# Engineering a nanobody against a Fic family protein

The target was a Fic family protein from Lachnospiraceae, or possibly one domain of it.

Target sequence: MFGGGAILAFCSLPHSKAEIAEHCGYKSTKNFTKKYLRPLLDSGALNMTVPDKPNSRNQKYIAAHTK

Starting nanobody, numbered sequentially along the chain: QVQLQESGGGLVQAGGSLRLSCAASGTISSIYPMGWYRQAPGKQREWVAGIYSGGNTVYADFVKGRFTISRDNAKNTVFLQMNSLKPEDTAVYYCNRMGGYRAFKKNPWGKGTQVTVSS

Modelled complex:
């Protein structure tokens, strides 16, 4: 189950790329950041917990807004 | 142009408390969700806590109920109450809006406020 809304709802608490992919039922993480996370980061809807290093292995993502 | 000024840091013993303040010029703190971040020497800057426009709050796992973020929109000020401080909380603390990769490009970081926790 995939879409920007589902990712943002899941990230009401911080989650890693792997956790997000697993929650959304995505078996492959190839290009996952570019395809699904980057648009949300570019729009400002998603926030990084390690803002200075986008590719940090410790990176998690948190929604920047709540409903 | 938005200006962010952090204050309230200092030297405290482990178990102590500090209250940080973030004065924001303009409307940034009334419009955008705001966050506290920290950077220890030799480490990456990391998100600590956030407060959304509606007042809901969210915290990094390492906070474990020890910190409380709050906001006074009338004064364009965001606070971080830090209790039960540990030596590993030693860092420079920064505030900024949350908003992804481009938010930080548009909103330069302030100078931060140093928090030092001795054992």

Nothing here was measured experimentally; all structures and effects on binding are computational predictions.

## CDR1 and CDR2 at the target's C-terminal end

The first variant was Y52N/A103G. Nanobody Y52, in CDR2, had hydrogen-bonded to the backbone of target A63 and lain against target A64, H65 and T66, while A103, in CDR3, had no consistent contact. The prediction for Y52N/A103G was a far worse binder. No reliable binding pose emerged. Asparagine may have been too short to replace tyrosine, although the two mutations could not be judged separately.

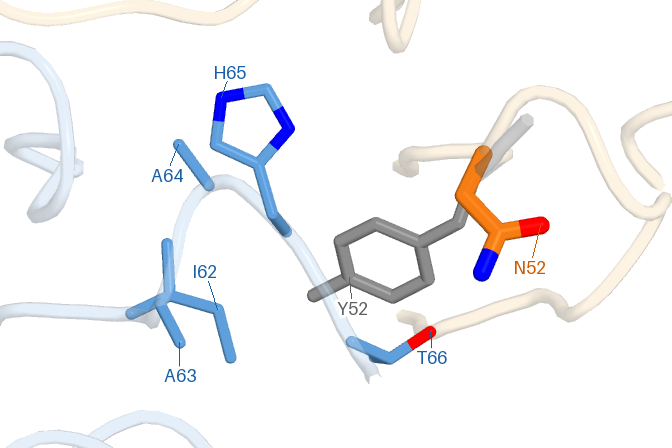
Y52N laid onto the earlier design's pose beside target I62 to T66, with the old side chain gray, the new one orange and target residues blue. Each close-up shows one of several predicted models, with close polar atoms joined by dashes; the text counts only contacts that most of the models share.

P33L/F104M changed a CDR1 proline that rested on target A64 and H65, and a CDR3 phenylalanine that rested on target P51. Applied to the incumbent (the best design so far, here the starting one), the pair was predicted to disfavor binding strongly. The complex could not be modelled with confidence. Leucine may have crowded the proline's site, but methionine could also have contributed.

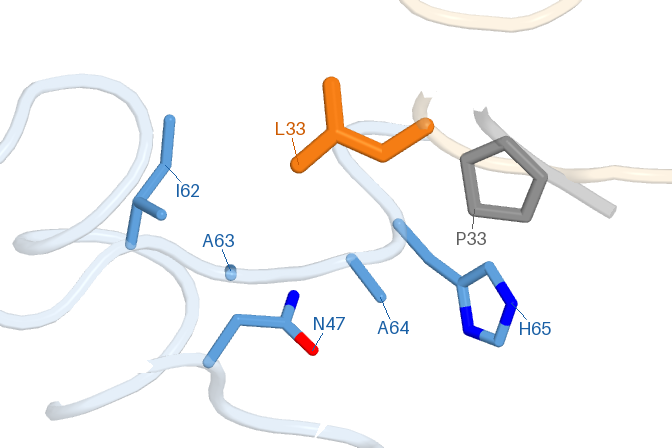
P33L with target N47 and I62 to H65.

P33F/R102K replaced the same proline, along with a CDR3 arginine that grazed target D42. The short version was likely worse binding. K102 settled against target D42, but F33 kept only the contact with target A64, and nanobody Y37 lost its hydrogen bond to target N47. A bulky ring at position 33 may have shifted the way the two proteins sat together.

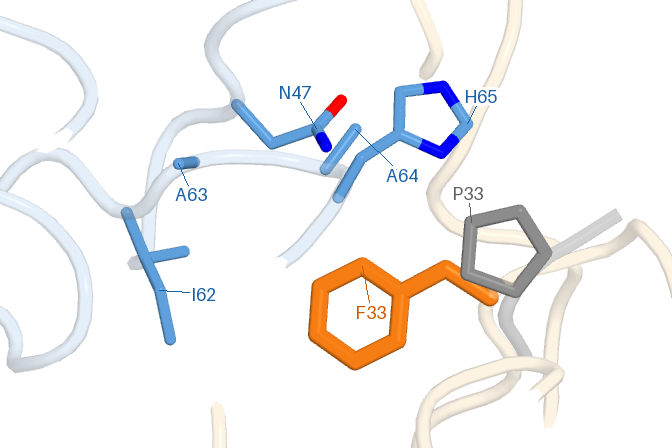
P33F near target N47, A64 and H65.

Y52F/A103G removed the hydroxyl from the tyrosine that bonded to target A63, and again trimmed the non-contacting A103. Predicted target binding was greatly diminished, and no dependable pose was found. Phenylalanine keeps the ring but has no side-chain hydrogen-bond donor, which suggested that the bond mattered. However, both substitutions of Y52 had come with A103G, so the cause remained uncertain.

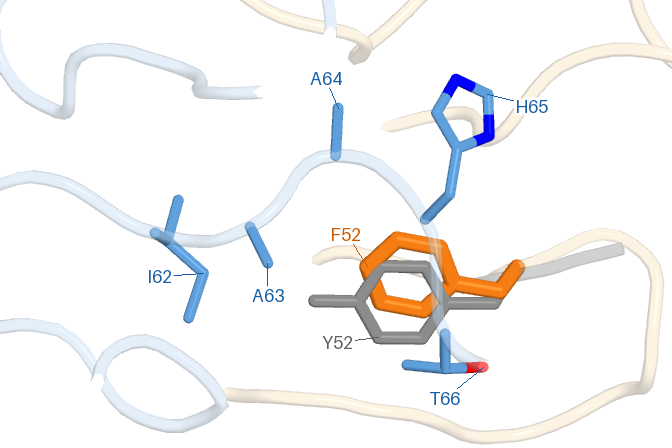
Y52F laid onto the earlier design's pose beside target I62 to T66.

## CDR3 and its neighboring loops

Y59W/G99M enlarged two residues. Y59, in CDR2, had no regular partner, while G99, in CDR3, bonded through its backbone to target N47. In this variant, modelled binding was about as strong as in the incumbent. M99 kept the bond, as a main-chain interaction often allows, and W59 brushed target P14, but nanobody M98 lost its packing against target N47. The starting design stayed in place.

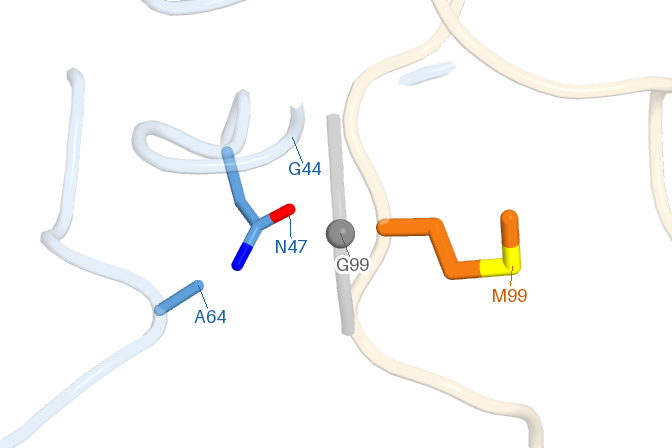
G99M with target G44, N47 and A64.

A103G/F104G removed two adjacent CDR3 side chains, of which only F104 had a steady partner, target P51. The result was a far better predicted binder, which became the incumbent. G103 only grazed target D42 and G104 made no lasting contact, yet nanobody Y101 gained packing against target L41. Glycine permits backbone angles that other residues resist, so the pair may have let the loop seat Y101 more fully. On that reading, the shape of the loop was worth more than the phenylalanine's contact.

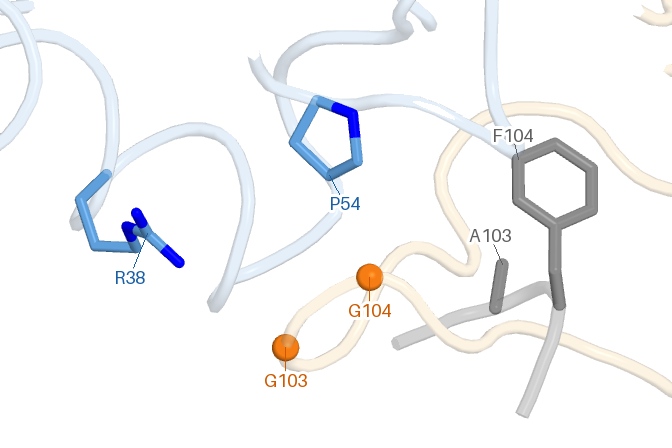
A103G/F104G near target R38 and P54, with the old nanobody laid onto the new pose.

P33A/K106L replaced the proline lying on target A64 and H65, and a CDR3 lysine that hydrogen-bonded to the backbone of target P51. Applied to the incumbent, it favored predicted binding, and both mutations were carried forward. A33 only skimmed target A64, and L106 skimmed target P51 and D52, but nanobody M98 gained contact with target I62. A small residue at position 33 may have allowed closer hydrophobic packing nearby, though its share could not be separated from that of K106L.

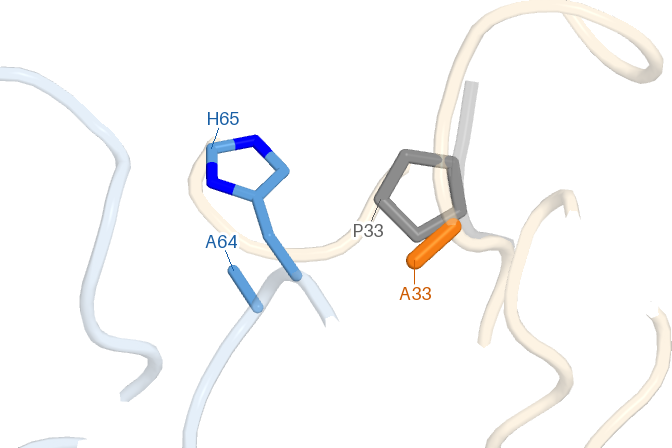
P33A beside target A64 and H65.

G103K/L106R put two positive charges into CDR3. In the incumbent, the G103 backbone now bonded to target D42, and L106 lightly touched target P51 and D52. In short, there was likely no change in binding, and neither mutation was kept. K103 merely grazed target D42, and R106 found no steady partner. Placing basic residues near the target's aspartates had not been enough to form salt bridges.

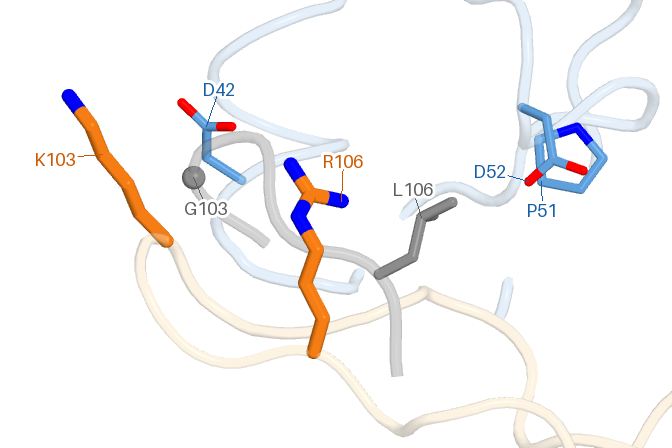
G103K/L106R with target D42, P51 and D52.

## Around nanobody positions 52 and 101

Y52R/N107A exchanged the tyrosine that lay along target A63 to T66, together with a CDR3 asparagine that had no stable contact. Computed target binding was preserved, and the incumbent stood. R52 retained the tyrosine's contacts while also packing against target S12 and bonding to its backbone. Nanobody A33 and V58 gained packing on target A64 and L13, respectively, and A107 remained unengaged. Arginine's length and hydrogen-bond donors appeared to suit the site, but the contacts did not explain the lack of a net gain.

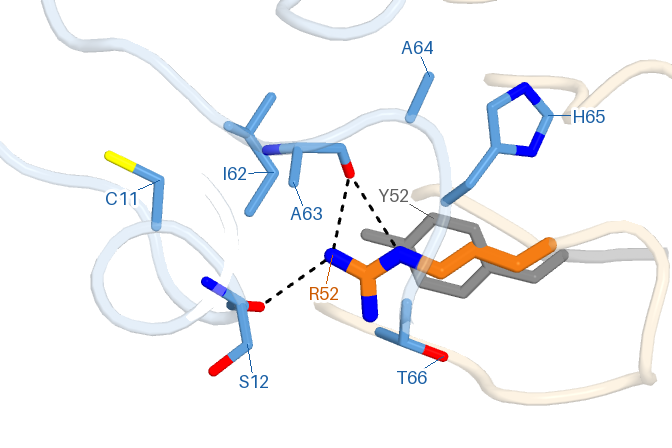
Y52R with target C11, S12 and I62 to T66.

I31S/Y52R paired the same tyrosine replacement with a mutation of I31, a CDR1 residue without a steady target contact. In this variant, predicted binding was stronger than in the incumbent, which it replaced. R52 again bonded to the backbones of target S12 and A63, and the gains at nanobody A33 and V58 recurred. In addition, S31 brushed target H65, and nanobody R102 bonded to the backbone of target S43. The difference from the preceding variant could have come from introducing S31 or from keeping N107, so arginine alone could not take the credit.

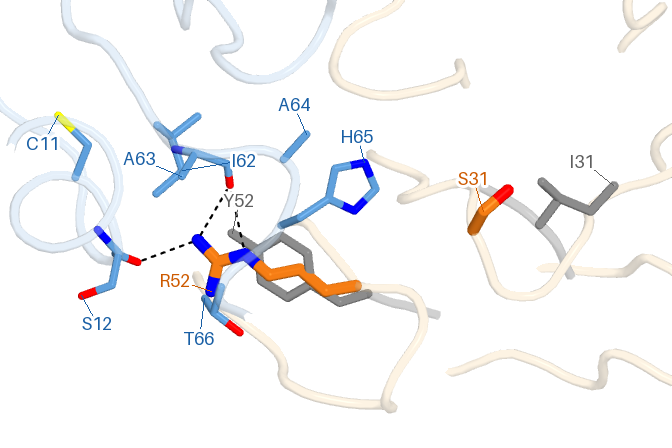
I31S/Y52R with target C11, S12 and I62 to T66.

N56D/Y101W altered a CDR2 asparagine that grazed target T66 and the CDR3 tyrosine that lay on target L41 and M48. The calculation showed essentially no change in binding, and the pair was not adopted. W101 kept both partners and also reached target P54, whereas D56 had no steady contact and nanobody R52 lost its packing on target H65. The hydrophobic patch seemed to accept a larger ring, though gains and losses may have cancelled.

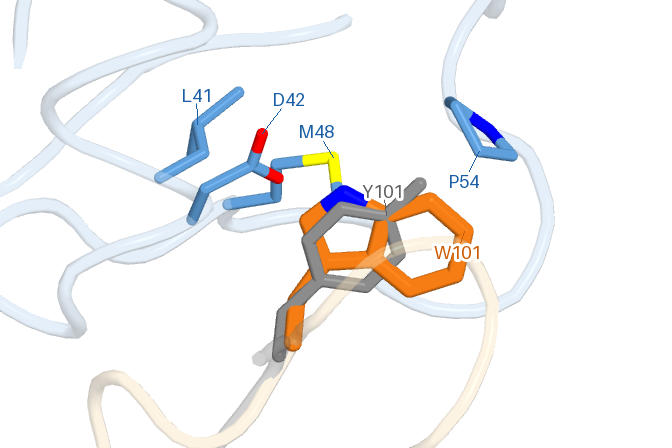
Y101W among target L41, D42, M48 and P54.

R52G/Y101F removed the side chain that bridged target S12 and A63, and the hydroxyl of the ring on target L41 and M48. Modelled target binding was sharply diminished. G52 only skimmed target H65, while F101 left its hydrophobic partners and grazed target D42. Nanobody V58 and R102 also lost their respective holds on target L13 and S43. Loss of the arginine bridge was a plausible cause, in line with the earlier results at position 52, but Y101F may have added to the damage.

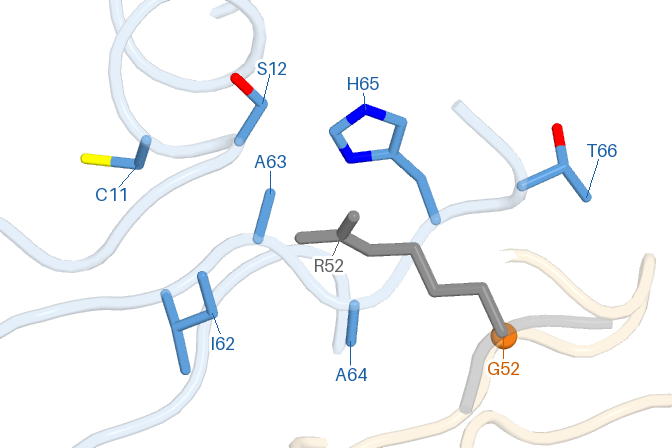
R52G with target C11, S12 and I62 to T66.

## Packing around target I62 and A64

M98T/L106K changed two CDR3 residues. In the incumbent, M98 lay across target N47, I62 and A64, and L106 had come to rest on target P51. The pair was predicted to disfavor binding heavily, and it gave no trustworthy pose. Position 106 had already accommodated lysine and arginine, so suspicion fell mainly on M98T. A short, branched threonine probably could not cover the surface that methionine reached.

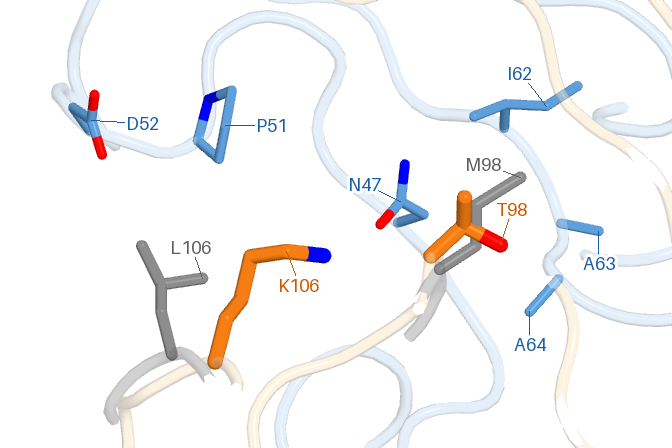
M98T/L106K laid onto the earlier design's pose near target N47, P51, D52, I62 and A64.

A33N/S53V enlarged the CDR1 alanine on target A64 and a CDR2 serine that brushed target H65. The verdict was likely much worse binding. N33 kept its packing and even added a hydrogen bond to the backbone of target A64, but V53 made no steady contact. Nanobody M98 came away from target I62, and nanobody R102 lost its bond to target S43. Extra bulk at either mutated position may have displaced contacts worth more than the new bond.

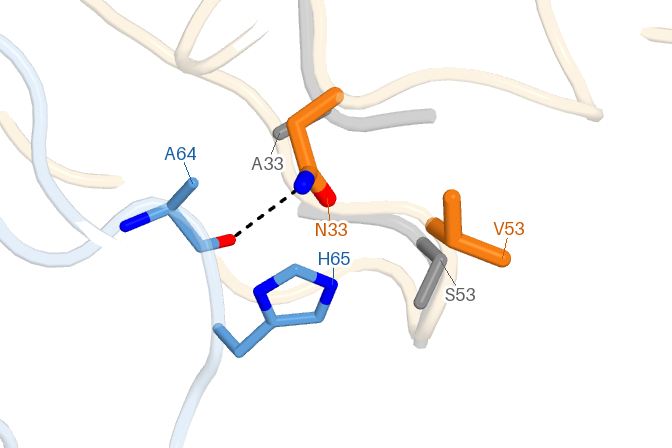
A33N/S53V beside target A64 and H65.

S53Y/V58S replaced the same serine near target H65, plus the CDR2 valine that sat against target L13 and I62. Binding in this variant was expected to be far weaker than in the incumbent. Y53 found no stable partner, and S58 only grazed target I62. Nanobody R52 lost its bond to target S12 and its packing on target H65, and nanobody M98 again left target I62. Serine was probably too small and polar for the valine's site, although the bulk of Y53 could also have disturbed the loop.

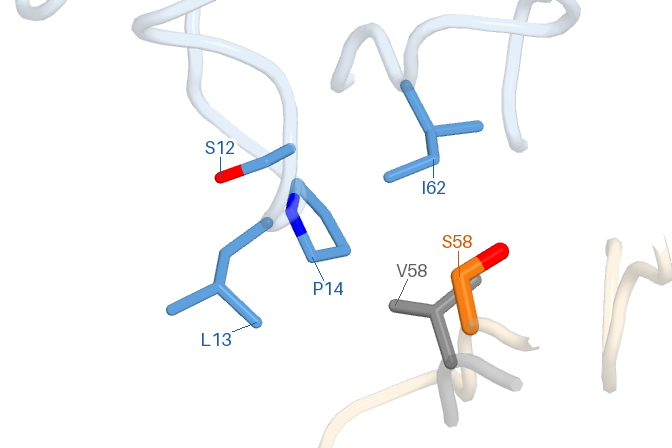
V58S with target S12, L13, P14 and I62.

V58F/G99S enlarged the valine on target L13 and I62, and the glycine whose backbone bonded to target N47. The prediction was a worse binder. S99 kept the backbone bond, but F58 held only target I62. Nanobody Y37 lost its bond to target N47, and nanobody R52 and M98 lost packing on target H65 and I62, respectively. Because position 99 had earlier tolerated methionine, an oversized ring at position 58 was the likelier cause.

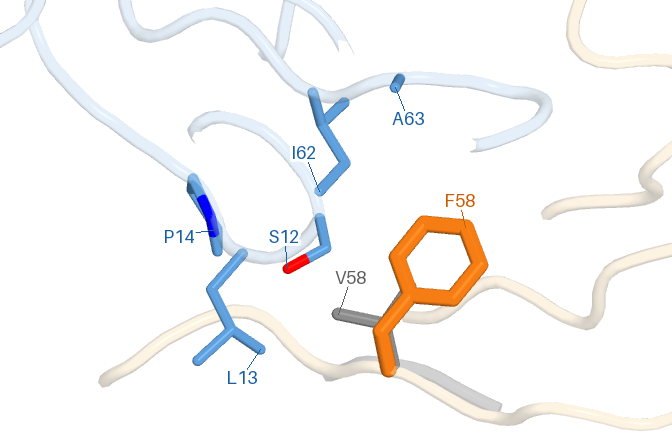
V58F with target S12, L13, P14, I62 and A63.

## The interface as a whole

The best design overall carried I31S/P33A/Y52R/A103G/F104G/K106L and was predicted to bind far better than the starting nanobody, with a confidently modelled interface.

Final sequence: QVQLQESGGGLVQAGGSLRLSCAASGTISSSYAMGWYRQAPGKQREWVAGIRSGGNTVYADFVKGRFTISRDNAKNTVFLQMNSLKPEDTAVYYCNRMGGYRGGKLNPWGKGTQVTVSS

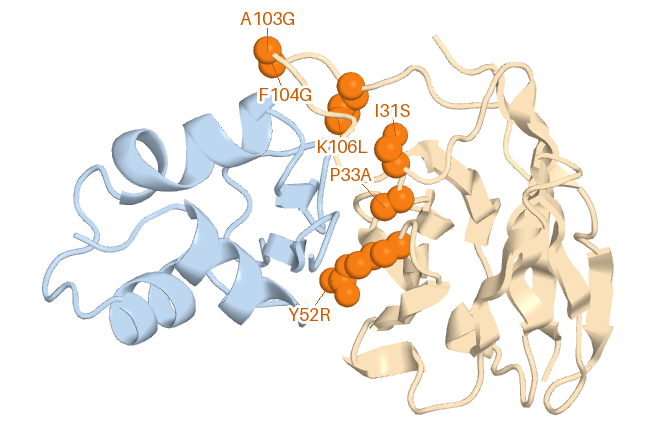
The final complex, with the target pale blue, the nanobody pale orange and the side chains that differ from the start as orange spheres.

The predictions favored a binder built on framework contacts present in both the starting and final designs. Nanobody Y37 hydrogen-bonded to target N47 and, with nanobody W109, packed against target P51. Nanobody Q44 lay on target V50 and K53, and nanobody R45 formed a salt bridge with target D52. Nanobody W47 covered target P14 and I62 and paired backbones with target T49. None of these positions was mutated, so their importance was inferred from structure alone.

In CDR1 and CDR2, the predictions favored a small residue at 33, a compact hydrophobic one at 58, and a long hydrogen-bond donor at 52, where arginine reached the backbones of both target S12 and A63. In CDR3, they favored methionine at 98, tyrosine or tryptophan at 101 against target L41 and M48, and glycines at 103 and 104, although 103 also accepted lysine. Nanobody G99 contributed through its backbone, and nanobody R102 bonded to the backbone of target S43. Serine at 31 and leucine at 106 accompanied gains while making only modest contacts.

The predictions argued against larger residues at nanobody positions 33 and 53, a short or nonpolar side chain at 52, a polar or bulky one at 58, and a shortened one at 98. Every variant carried two mutations, so each preference remained an inference. Across them, the favored designs used small residues at several loop positions and kept their packing on target L41, I62 and A64 intact.